Q: What chemical problem does this site on the Trm112p-like protein pose for an antibody?

A: Its helices and loops mix greasy side chains, such as methionine, leucine and phenylalanine, with charged ones. A binder has to cover the nonpolar surface while leaving nearby charges either paired or in water. All structures and outcomes here are computed predictions, untested by experiment.

Q: The target sequence is: MRLITHNMLSCNIKGVTNGFPLKIEAEKVIEKEVDFNPEFLRHMFAKIEWKALVEAARSLGYAELPEDSSDATAIESSVDDESLLKKLHHALLELHLEEGALVCPETGRKFPVNKGIPNMLLHEDEV

The starting antibody Fv is: VH: EVQLLESGGGLVQPGGSLRLSCAASGFTFSDYAMSWVRQAPGKGLEWVSAISDSGALIYYADSVKGRFTISRDNSKNTLYLQMNSLRAEDTAVYYCVKEKSPGTGSSDEDQESWGRGTTVTVSS VL: QSVLTQPPSVSEAPGQRVTIACSGSSSNMGKADVSWYQQLPGKAPTLLIYYNNKRPSGVSDRFSGSKSGTSASLAISGLQSEDEADYYCAAQRSYFGPMVFGGGTKVTVL

Predicted complex (target, then binder):
């Protein structure tokens, strides 16, 4: 599971109001090289929940993202910030949670991740 | 070259079922989100459903929720749309769409691509 | 029903410029990326514009897009007979998934 996917996932259990972001319990993380696309990254930046991405990246062992979204806002306006775009690229697209769990921050319900695929299925009493 | 070949369309009665397939080639299928878009005769475009590269994220238009199921088989480079409880308003050409992928680096391979469509007719 | 509003048709003489308006709401368009599609008669749609104003490789620079707030526009300069088609705007708030379309605009070259 890449962090671009994690940034869109929430706990949808009936009655949960604060099911985002999902906490990560990482057992196995791998890296896969992806070609750099600065045009995509500039447009994606406006759509990212930044704080969730920073916390998730740290859970996968990557701590080089700026903590404040105001520092990352410069990415949209500057060609000279390609070093920041490369950090975003690495965190968002190249880190893979291969084995572990995603955990609802409100309920503690665990959603397993196996072979990079999160199982987000809810039980009948959770819908 | 990117190719998207839809199949499985046809004539069906209301309440019937069809399964659409989209065979993909010319790109790494597992790197791309996919969608279905339909167009009723003489009408505009309507987004139907989308599925992420891994299948972890799935979205449906309200008009098809509970009746249609999108799926993919990355080992066969194939996108599916299972259509159940079909209605006359589901009559359309259904297009398979390769969405723009994050981070492939090639502008030509990164581009959104559409199949030629397959026709579904729901009629008594 | 279309969620985005487009004029049903526009027409102009060859060599002239046409513009096609596309309007939505703050919820479906304000923070969205706009794309434009050309559909020639009997053909599948093809992408003309993405990210509000970017052209894919192979699309003529006669096509240009813009977006301001909840409004977007496609301009076709140097109008040619080959430009007779239906044109659709679309808005997408995420990098994939739910997309809303305009009702389409038929362009006629006089």
């Amino acid at each position: 599971m890449r962090l671009i996917t994690h940034n869109m996932l929430s706990c949808n259990i009936k009655g949960v109001t604060n099911g985002f972001p999902l906490k990560i319990e990482a057992e196995k993380v791998i890296e896969k090289e992806v070609d750099f696309n600065p045009e995509f990254l500039r447009h994606m930046f406006a759509k990212i929940e930044w704080k969730a991405l920073v916390e998730a990246a740290r859970s996968l062992g990557y701590a080089e993202l700026p903590e404040d979204s105001s520092d990352a806002t410069a990415i949209e306006s500057s060609v000279d910030d390609e070093s920041l775009l490369k950090k975003l690229h690495h965190a968002l697209l190249e880190l893979h949670l291969e084995e572990g769990a995603l955990v609802c921050p409100e309920t503690g319900r665990k959603f397993p991740v196996n072979k990079g695929i999160p199982n987000m299925l809810l039980h009948e009493d959770e819908v | 070259e990117v190719q998207l070949l839809e199949s499985g369309g046809g004539l069906v009665q209301p309440g019937g079922s069809l399964r659409l397939s989209c065979a993909a080639s010319g790109f790494t299928f597992s790197d791309y989100a996919m969608s279905w878009v339909r167009q009723a005769p003489g009408k505009g475009l309507e987004w139907v459903s989308a599925i992420s590269d891994s299948g972890a994220l799935i979205y449906y238009a309200d008009s098809v929720k509970g009746r249609f199921t999108i799926s993919r088989d990355n080992s066969k480079n194939t996108l599916y749309l299972q259509m159940n409880s079909l209605r006359a308003e589901d009559t359309a050409v259904y297009y398979c769409v390769k969405e723009k992928s994050p981070g492939t680096g090639s502008s030509d391979e990164d581009q959104e691509s559409w199949g030629r469509g397959t026709t579904v007719t729901v009629s008594s | 029903q279309s969620v985005l509003t487009q004029p049903p048709s526009v027409s102009e003489a060859p060599g002239q410029r046409v513009t096609i308006a596309c309007s939505g709401s703050s919820s479906n368009m304000g923070k969205a990326d706009v794309s434009w599609y050309q559909q020639l008669p009997g053909k599948a749609p093809t992408l003309l514009i993405y990210y509000n104003n970017k052209r894919p490789s192979g699309v003529s620079d006669r096509f240009s897009g813009s977006k301001s707030g909840t409004s977007a526009s496609l301009a076709i300069s140097g109008l040619q007979s080959e430009d007779e088609a239906d044109y659709y705007c679309a808005a997408q708030r995420s990098y994939f998934g739910p997309m809303v379309f305009g009702g389409g605009t038929k362009v006629t070259v006089l």

With each chain numbered sequentially, where do they meet?

A: Heavy Leu57 and Tyr59 and light Tyr95 and Phe96 gather around target Met8. Light Tyr51 lies against the helix bearing target Glu39, Phe40 and His43. Salt bridges join light Asp33 to target Lys47 and heavy Asp53 to target Arg2. This design is our initial template, meaning the best so far, on which each trial builds.

Q: What comes of heavy Gly105 to Ser?

A: This CDR-H3 glycine grazes target Asp35 and Asn37. The variant ranks about level, so the template stays. Serine only brushes Asp35, probably too little contact to matter.

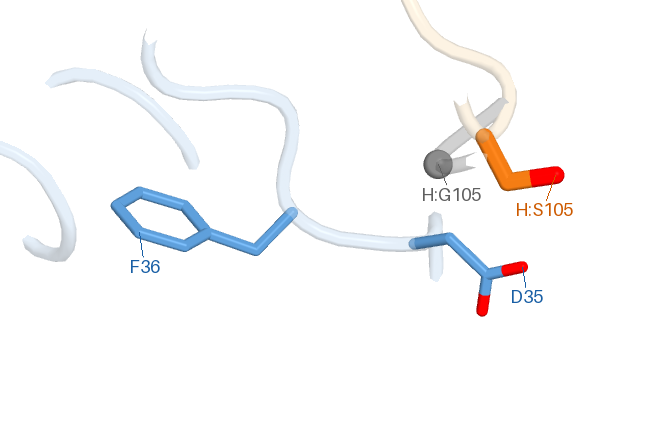
Heavy Gly105 to Ser near target Asp35 and Phe36, with the old residue gray, the new one orange and target residues blue. These views use one predicted model apiece and draw its polar contacts as dashes; only those that persist from model to model count as bonds in the text.

Q: And heavy Ala56 to Val?

A: The alanine, in CDR-H2, rests on target Pro118. Valine ranks higher and enters the template. It keeps Pro118 and also reaches target Thr5 and Leu9, suggesting that its extra methyl groups fill spare room.

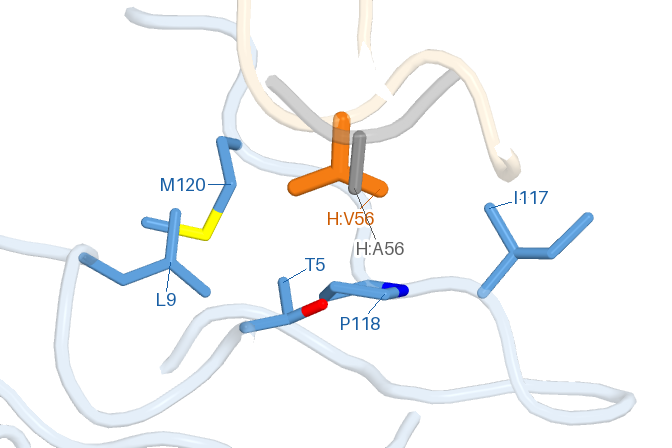
Heavy Ala56 to Val among target Thr5, Leu9 and Pro118.

Q: What about heavy Tyr59 to Ser?

A: This CDR-H2 ring leans on target Met8. The mutation ranks lower and is dropped. Serine makes no lasting contact, and the backbone hydrogen bond from light Ser94 to target Lys47 also disappears. Serine is probably too short to cover the methionine.

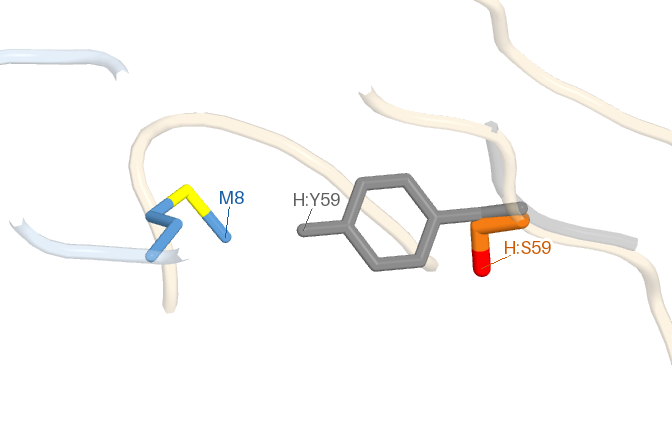
Heavy Tyr59 to Ser beside target Met8.

Q: The next trial combines heavy Leu57 to Ile with light Asp33 to Ser, Tyr50 to Ile and Tyr95 to Arg. How does it fare?

A: Heavy Leu57 touches target Thr5, Met8 and Leu9. On the light chain, Asp33 in CDR-L1 engages target His43 and Lys47, framework Tyr50 hydrogen bonds to target Glu39, and Tyr95 in CDR-L3 covers target Ile4, Met8, Phe40 and Met44. The combination ranks far lower and is discarded. No reliable binding arrangement emerges. Putting arginine on a greasy patch and removing polar partners could both hurt, but neither cause is isolated.

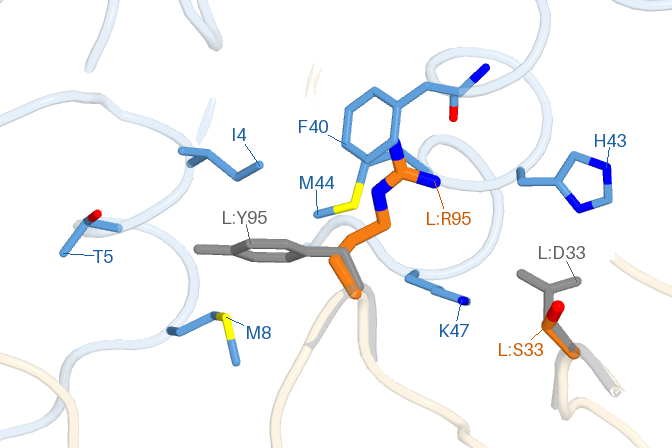
Light Tyr95 to Arg and Asp33 to Ser, overlaid on the earlier pose near target Met8, Phe40, His43 and Lys47.

Q: How about heavy Leu57 to Ile, Tyr59 to Arg and Gly105 to Lys, with light Tyr51 to Asn?

A: Heavy Leu57 and Tyr59 share target Met8, heavy Gly105 skims target Asp35 through Asn37, and light Tyr51, in CDR-L2, covers target Glu39, Phe40 and His43. This set ranks far lower, leaving the template unchanged. The antibody cannot be placed with confidence. Lost aromatic packing is a plausible cause, though no single mutation can be blamed.

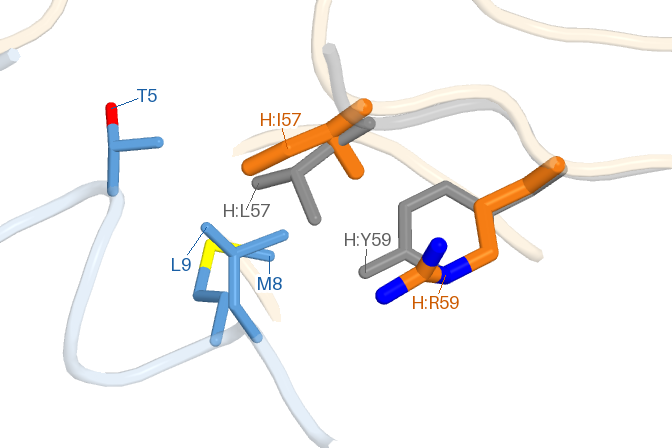
Heavy Leu57 to Ile and Tyr59 to Arg near target Thr5, Met8 and Leu9.

Q: What does heavy Val56 to Trp do?

A: Valine sits among target Thr5, Leu9 and Pro118. With tryptophan the design ranks far lower, so valine stays. The pose is too uncertain to read contacts from, but a space that suits valine may well be too tight for an indole ring.

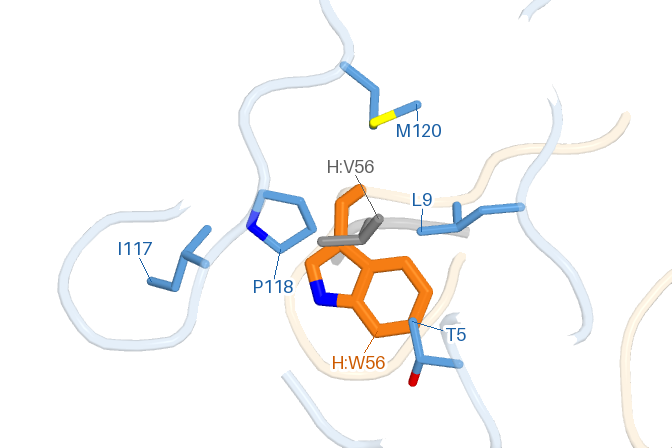
Heavy Val56 to Trp with target Thr5, Leu9 and Pro118.

Q: And light Tyr51 to Phe?

A: The tyrosine lies across target Glu39, Phe40 and His43. Removing its hydroxyl gives a design that ranks higher and becomes the template. Phenylalanine touches the same residues, so the contacts do not explain the gain. Perhaps the hydroxyl is costly to shield from water.

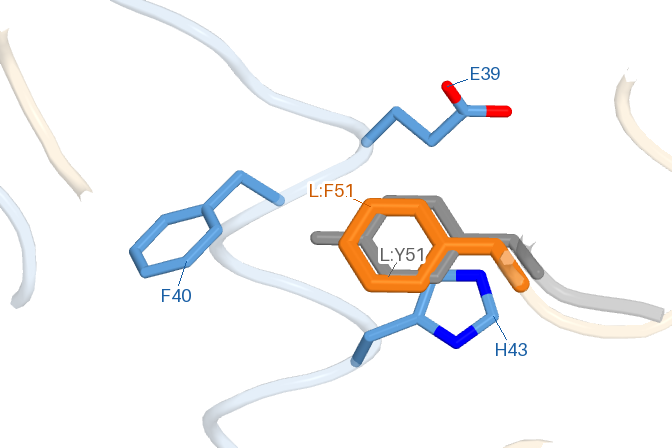
Light Tyr51 to Phe against target Glu39, Phe40 and His43.

Q: What happens with heavy Ser54 to Gln?

A: This CDR-H2 serine has no consistent target partner. The ranking is essentially unchanged, and the template keeps serine. Glutamine finds no partner either, which may be why. The contact between heavy Val56 and target Thr5, which comes and goes, reappears.

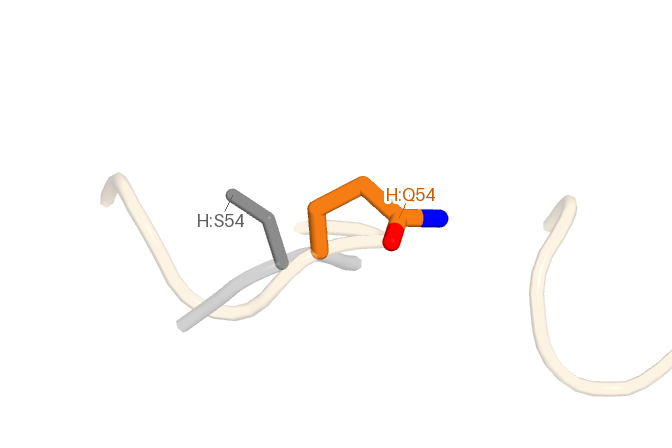
Heavy Ser54 to Gln, with no target residue near enough to draw.

Q: And heavy Gly103 to Lys?

A: The glycine, in CDR-H3, lightly touches target Val34 and Leu93. Lysine ranks lower and is not kept. It grazes target Arg2 and Val34, while heavy Thr104 gains contact with target Asp35. A positive charge near arginine, or the loss of glycine's flexibility, may outweigh that gain.

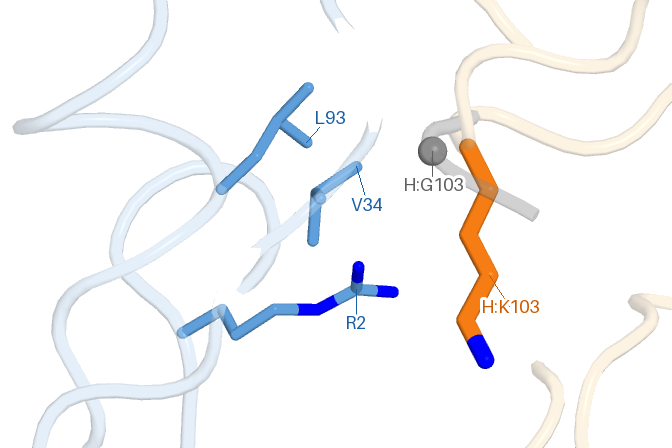
Heavy Gly103 to Lys near target Arg2, Val34 and Leu93.

Q: How does light Phe51 to His compare?

A: Phenylalanine spans target Glu39, Phe40 and His43. The histidine variant ranks far lower and is set aside. Of those partners only His43 remains, suggesting that a smaller, more polar ring cannot cover this helix as tyrosine and phenylalanine do.

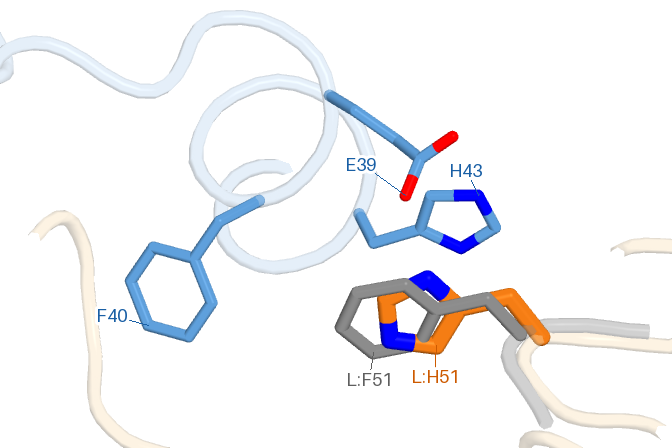
Light Phe51 to His beside target Glu39, Phe40 and His43.

Q: What of heavy Ser54 to Gln, Glu109 to Tyr and Glu112 to Gln, together with light Ser94 to Trp?

A: Neither heavy Ser54 nor these CDR-H3 glutamates touch the target steadily, while light Ser94, in CDR-L3, makes a backbone hydrogen bond to target Lys47. The combination ranks higher, and all four mutations join the template.

Light Trp94 lies against target Met8, Lys47 and Ile48. Neighboring light Arg93 gains hydrogen bonds to Lys47 and a salt bridge to target Glu49, although light Tyr95 loses Met8. Heavy Gln54 brushes target Ile117, heavy Tyr109 skims target Asn37 and Phe40, and heavy Gln112 has no steady partner. The added CDR-L3 contacts are a plausible explanation, but the credit belongs to the set.

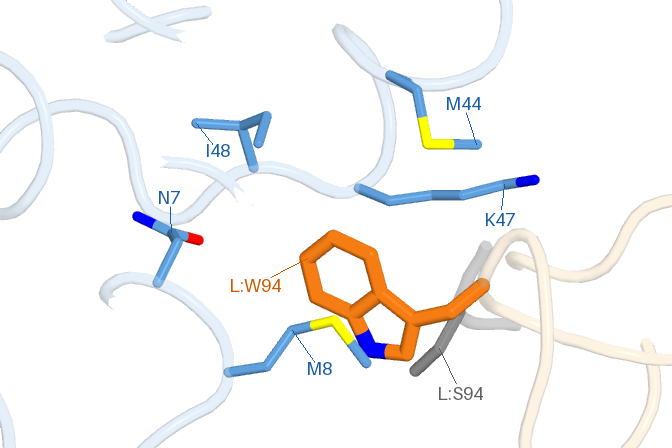
Light Ser94 to Trp among target Met8, Met44, Lys47 and Ile48.

Q: Suppose the mutations are heavy Val56 to Tyr, Gly103 to Gln and Tyr109 to Glu, plus light Trp94 to Ser?

A: In this template the backbone of heavy Gly103 hydrogen bonds to target Arg2, and the others make the contacts already described. The result ranks far lower, so the template stands.

The antibody shifts. Heavy Tyr56 meets target Ile117, Asn119 and Leu121, with backbone hydrogen bonds to target Met120 and Leu121, and its neighbors gain contacts along that stretch. However, heavy Leu57 loses target Thr5 and Met8, and heavy Pro102 loses target Phe40. Heavy Gln103 only grazes Arg2, heavy Glu109 has no stable contact, and light Ser94 keeps just Met8. Bulk at heavy position 56 may drive the shift, though this trial cannot separate the causes.

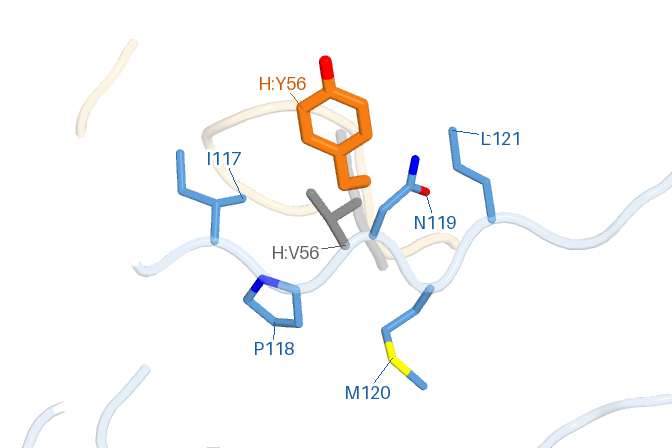
Heavy Val56 to Tyr near target Ile117 through Leu121, with the old binder overlaid on the new pose.

Q: And heavy Gly105 to Lys and Tyr109 to Glu, with light Phe51 to Tyr and Trp94 to Ser?

A: Heavy Gly105 skims target Asp35, heavy Tyr109 and light Phe51 both reach target Phe40, and light Trp94 covers target Met8, Lys47 and Ile48. This variant ranks far lower and is not carried forward. Heavy Lys105 settles against Asp35, and heavy Asp53 regains its salt bridge to target Arg2. But heavy Glu109 and light Tyr51 miss Phe40, light Ser94 makes only glancing contacts, and light Arg93 loses its bonds to target Lys47 and Glu49. Together, those losses probably outweigh the gains.

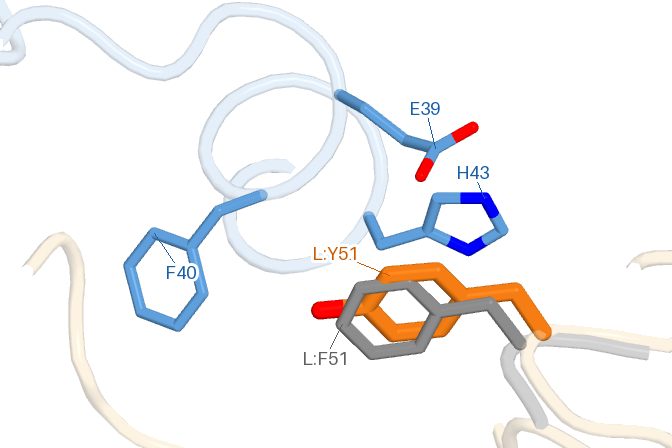
Light Phe51 to Tyr with target Glu39, Phe40 and His43.

Q: What about heavy Leu57 to Met?

A: This CDR-H2 leucine nestles against target Thr5, Met8 and Leu9. Methionine ranks lower, so leucine remains. The contacts are unchanged and offer no explanation, though a more flexible side chain may cost more to hold still.

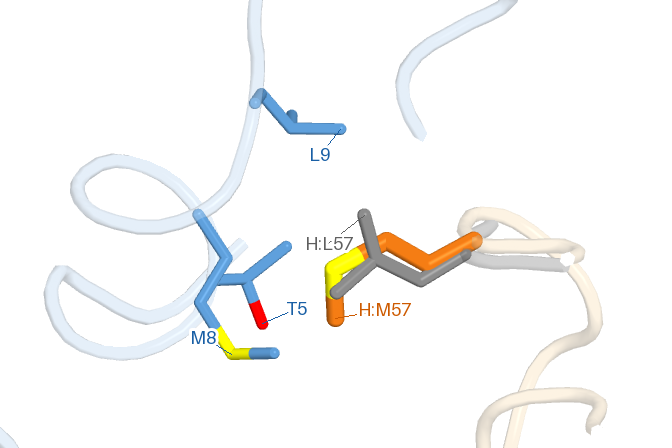
Heavy Leu57 to Met against target Thr5, Met8 and Leu9.

Q: Which design is best overall?

A: The one carrying heavy Gln54, Val56, Tyr109 and Gln112 with light Phe51 and Trp94. It ranks far higher than the start, and its interface is confidently predicted.

Its sequence is: VH: EVQLLESGGGLVQPGGSLRLSCAASGFTFSDYAMSWVRQAPGKGLEWVSAISDQGVLIYYADSVKGRFTISRDNSKNTLYLQMNSLRAEDTAVYYCVKEKSPGTGSSDYDQQSWGRGTTVTVSS VL: QSVLTQPPSVSEAPGQRVTIACSGSSSNMGKADVSWYQQLPGKAPTLLIYFNNKRPSGVSDRFSGSKSGTSASLAISGLQSEDEADYYCAAQRWYFGPMVFGGGTKVTVL

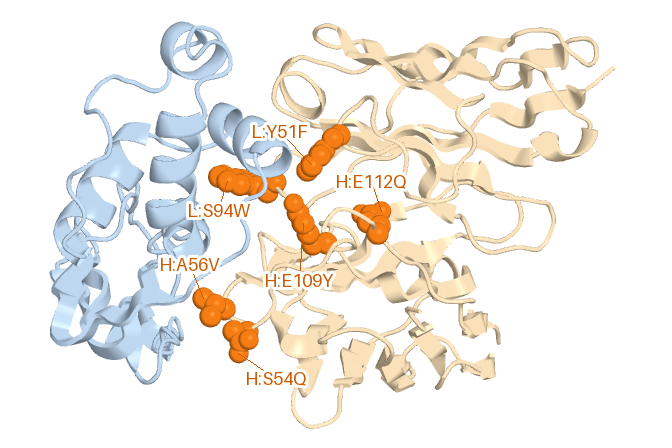
The final complex, with the target pale blue, the binder pale orange and side chains that differ from the start as orange spheres.

Q: So what does this target want from a binder?

A: The predictions favor nonpolar side chains of closely matched size: a compact valine at heavy 56 and leucine at heavy 57 by target Thr5 and Leu9, and phenylalanine at light 51 across target Glu39, Phe40 and His43. Aromatic light Trp94, Tyr95 and Phe96 cover the patch around target Met8 and Met44, though the evidence for Trp94 comes only from combined mutations. Nearby, the best design pairs charges: light Asp33 with target Lys47, light Lys54 with target Glu39, and light Arg93 with target Glu49.

The predictions disfavor large rings at heavy 56, methionine at heavy 57, serine in place of heavy Tyr59, lysine in place of heavy Gly103, and histidine at light 51. New contacts at the edge do not appear to repay lost packing around target Met8 and Phe40.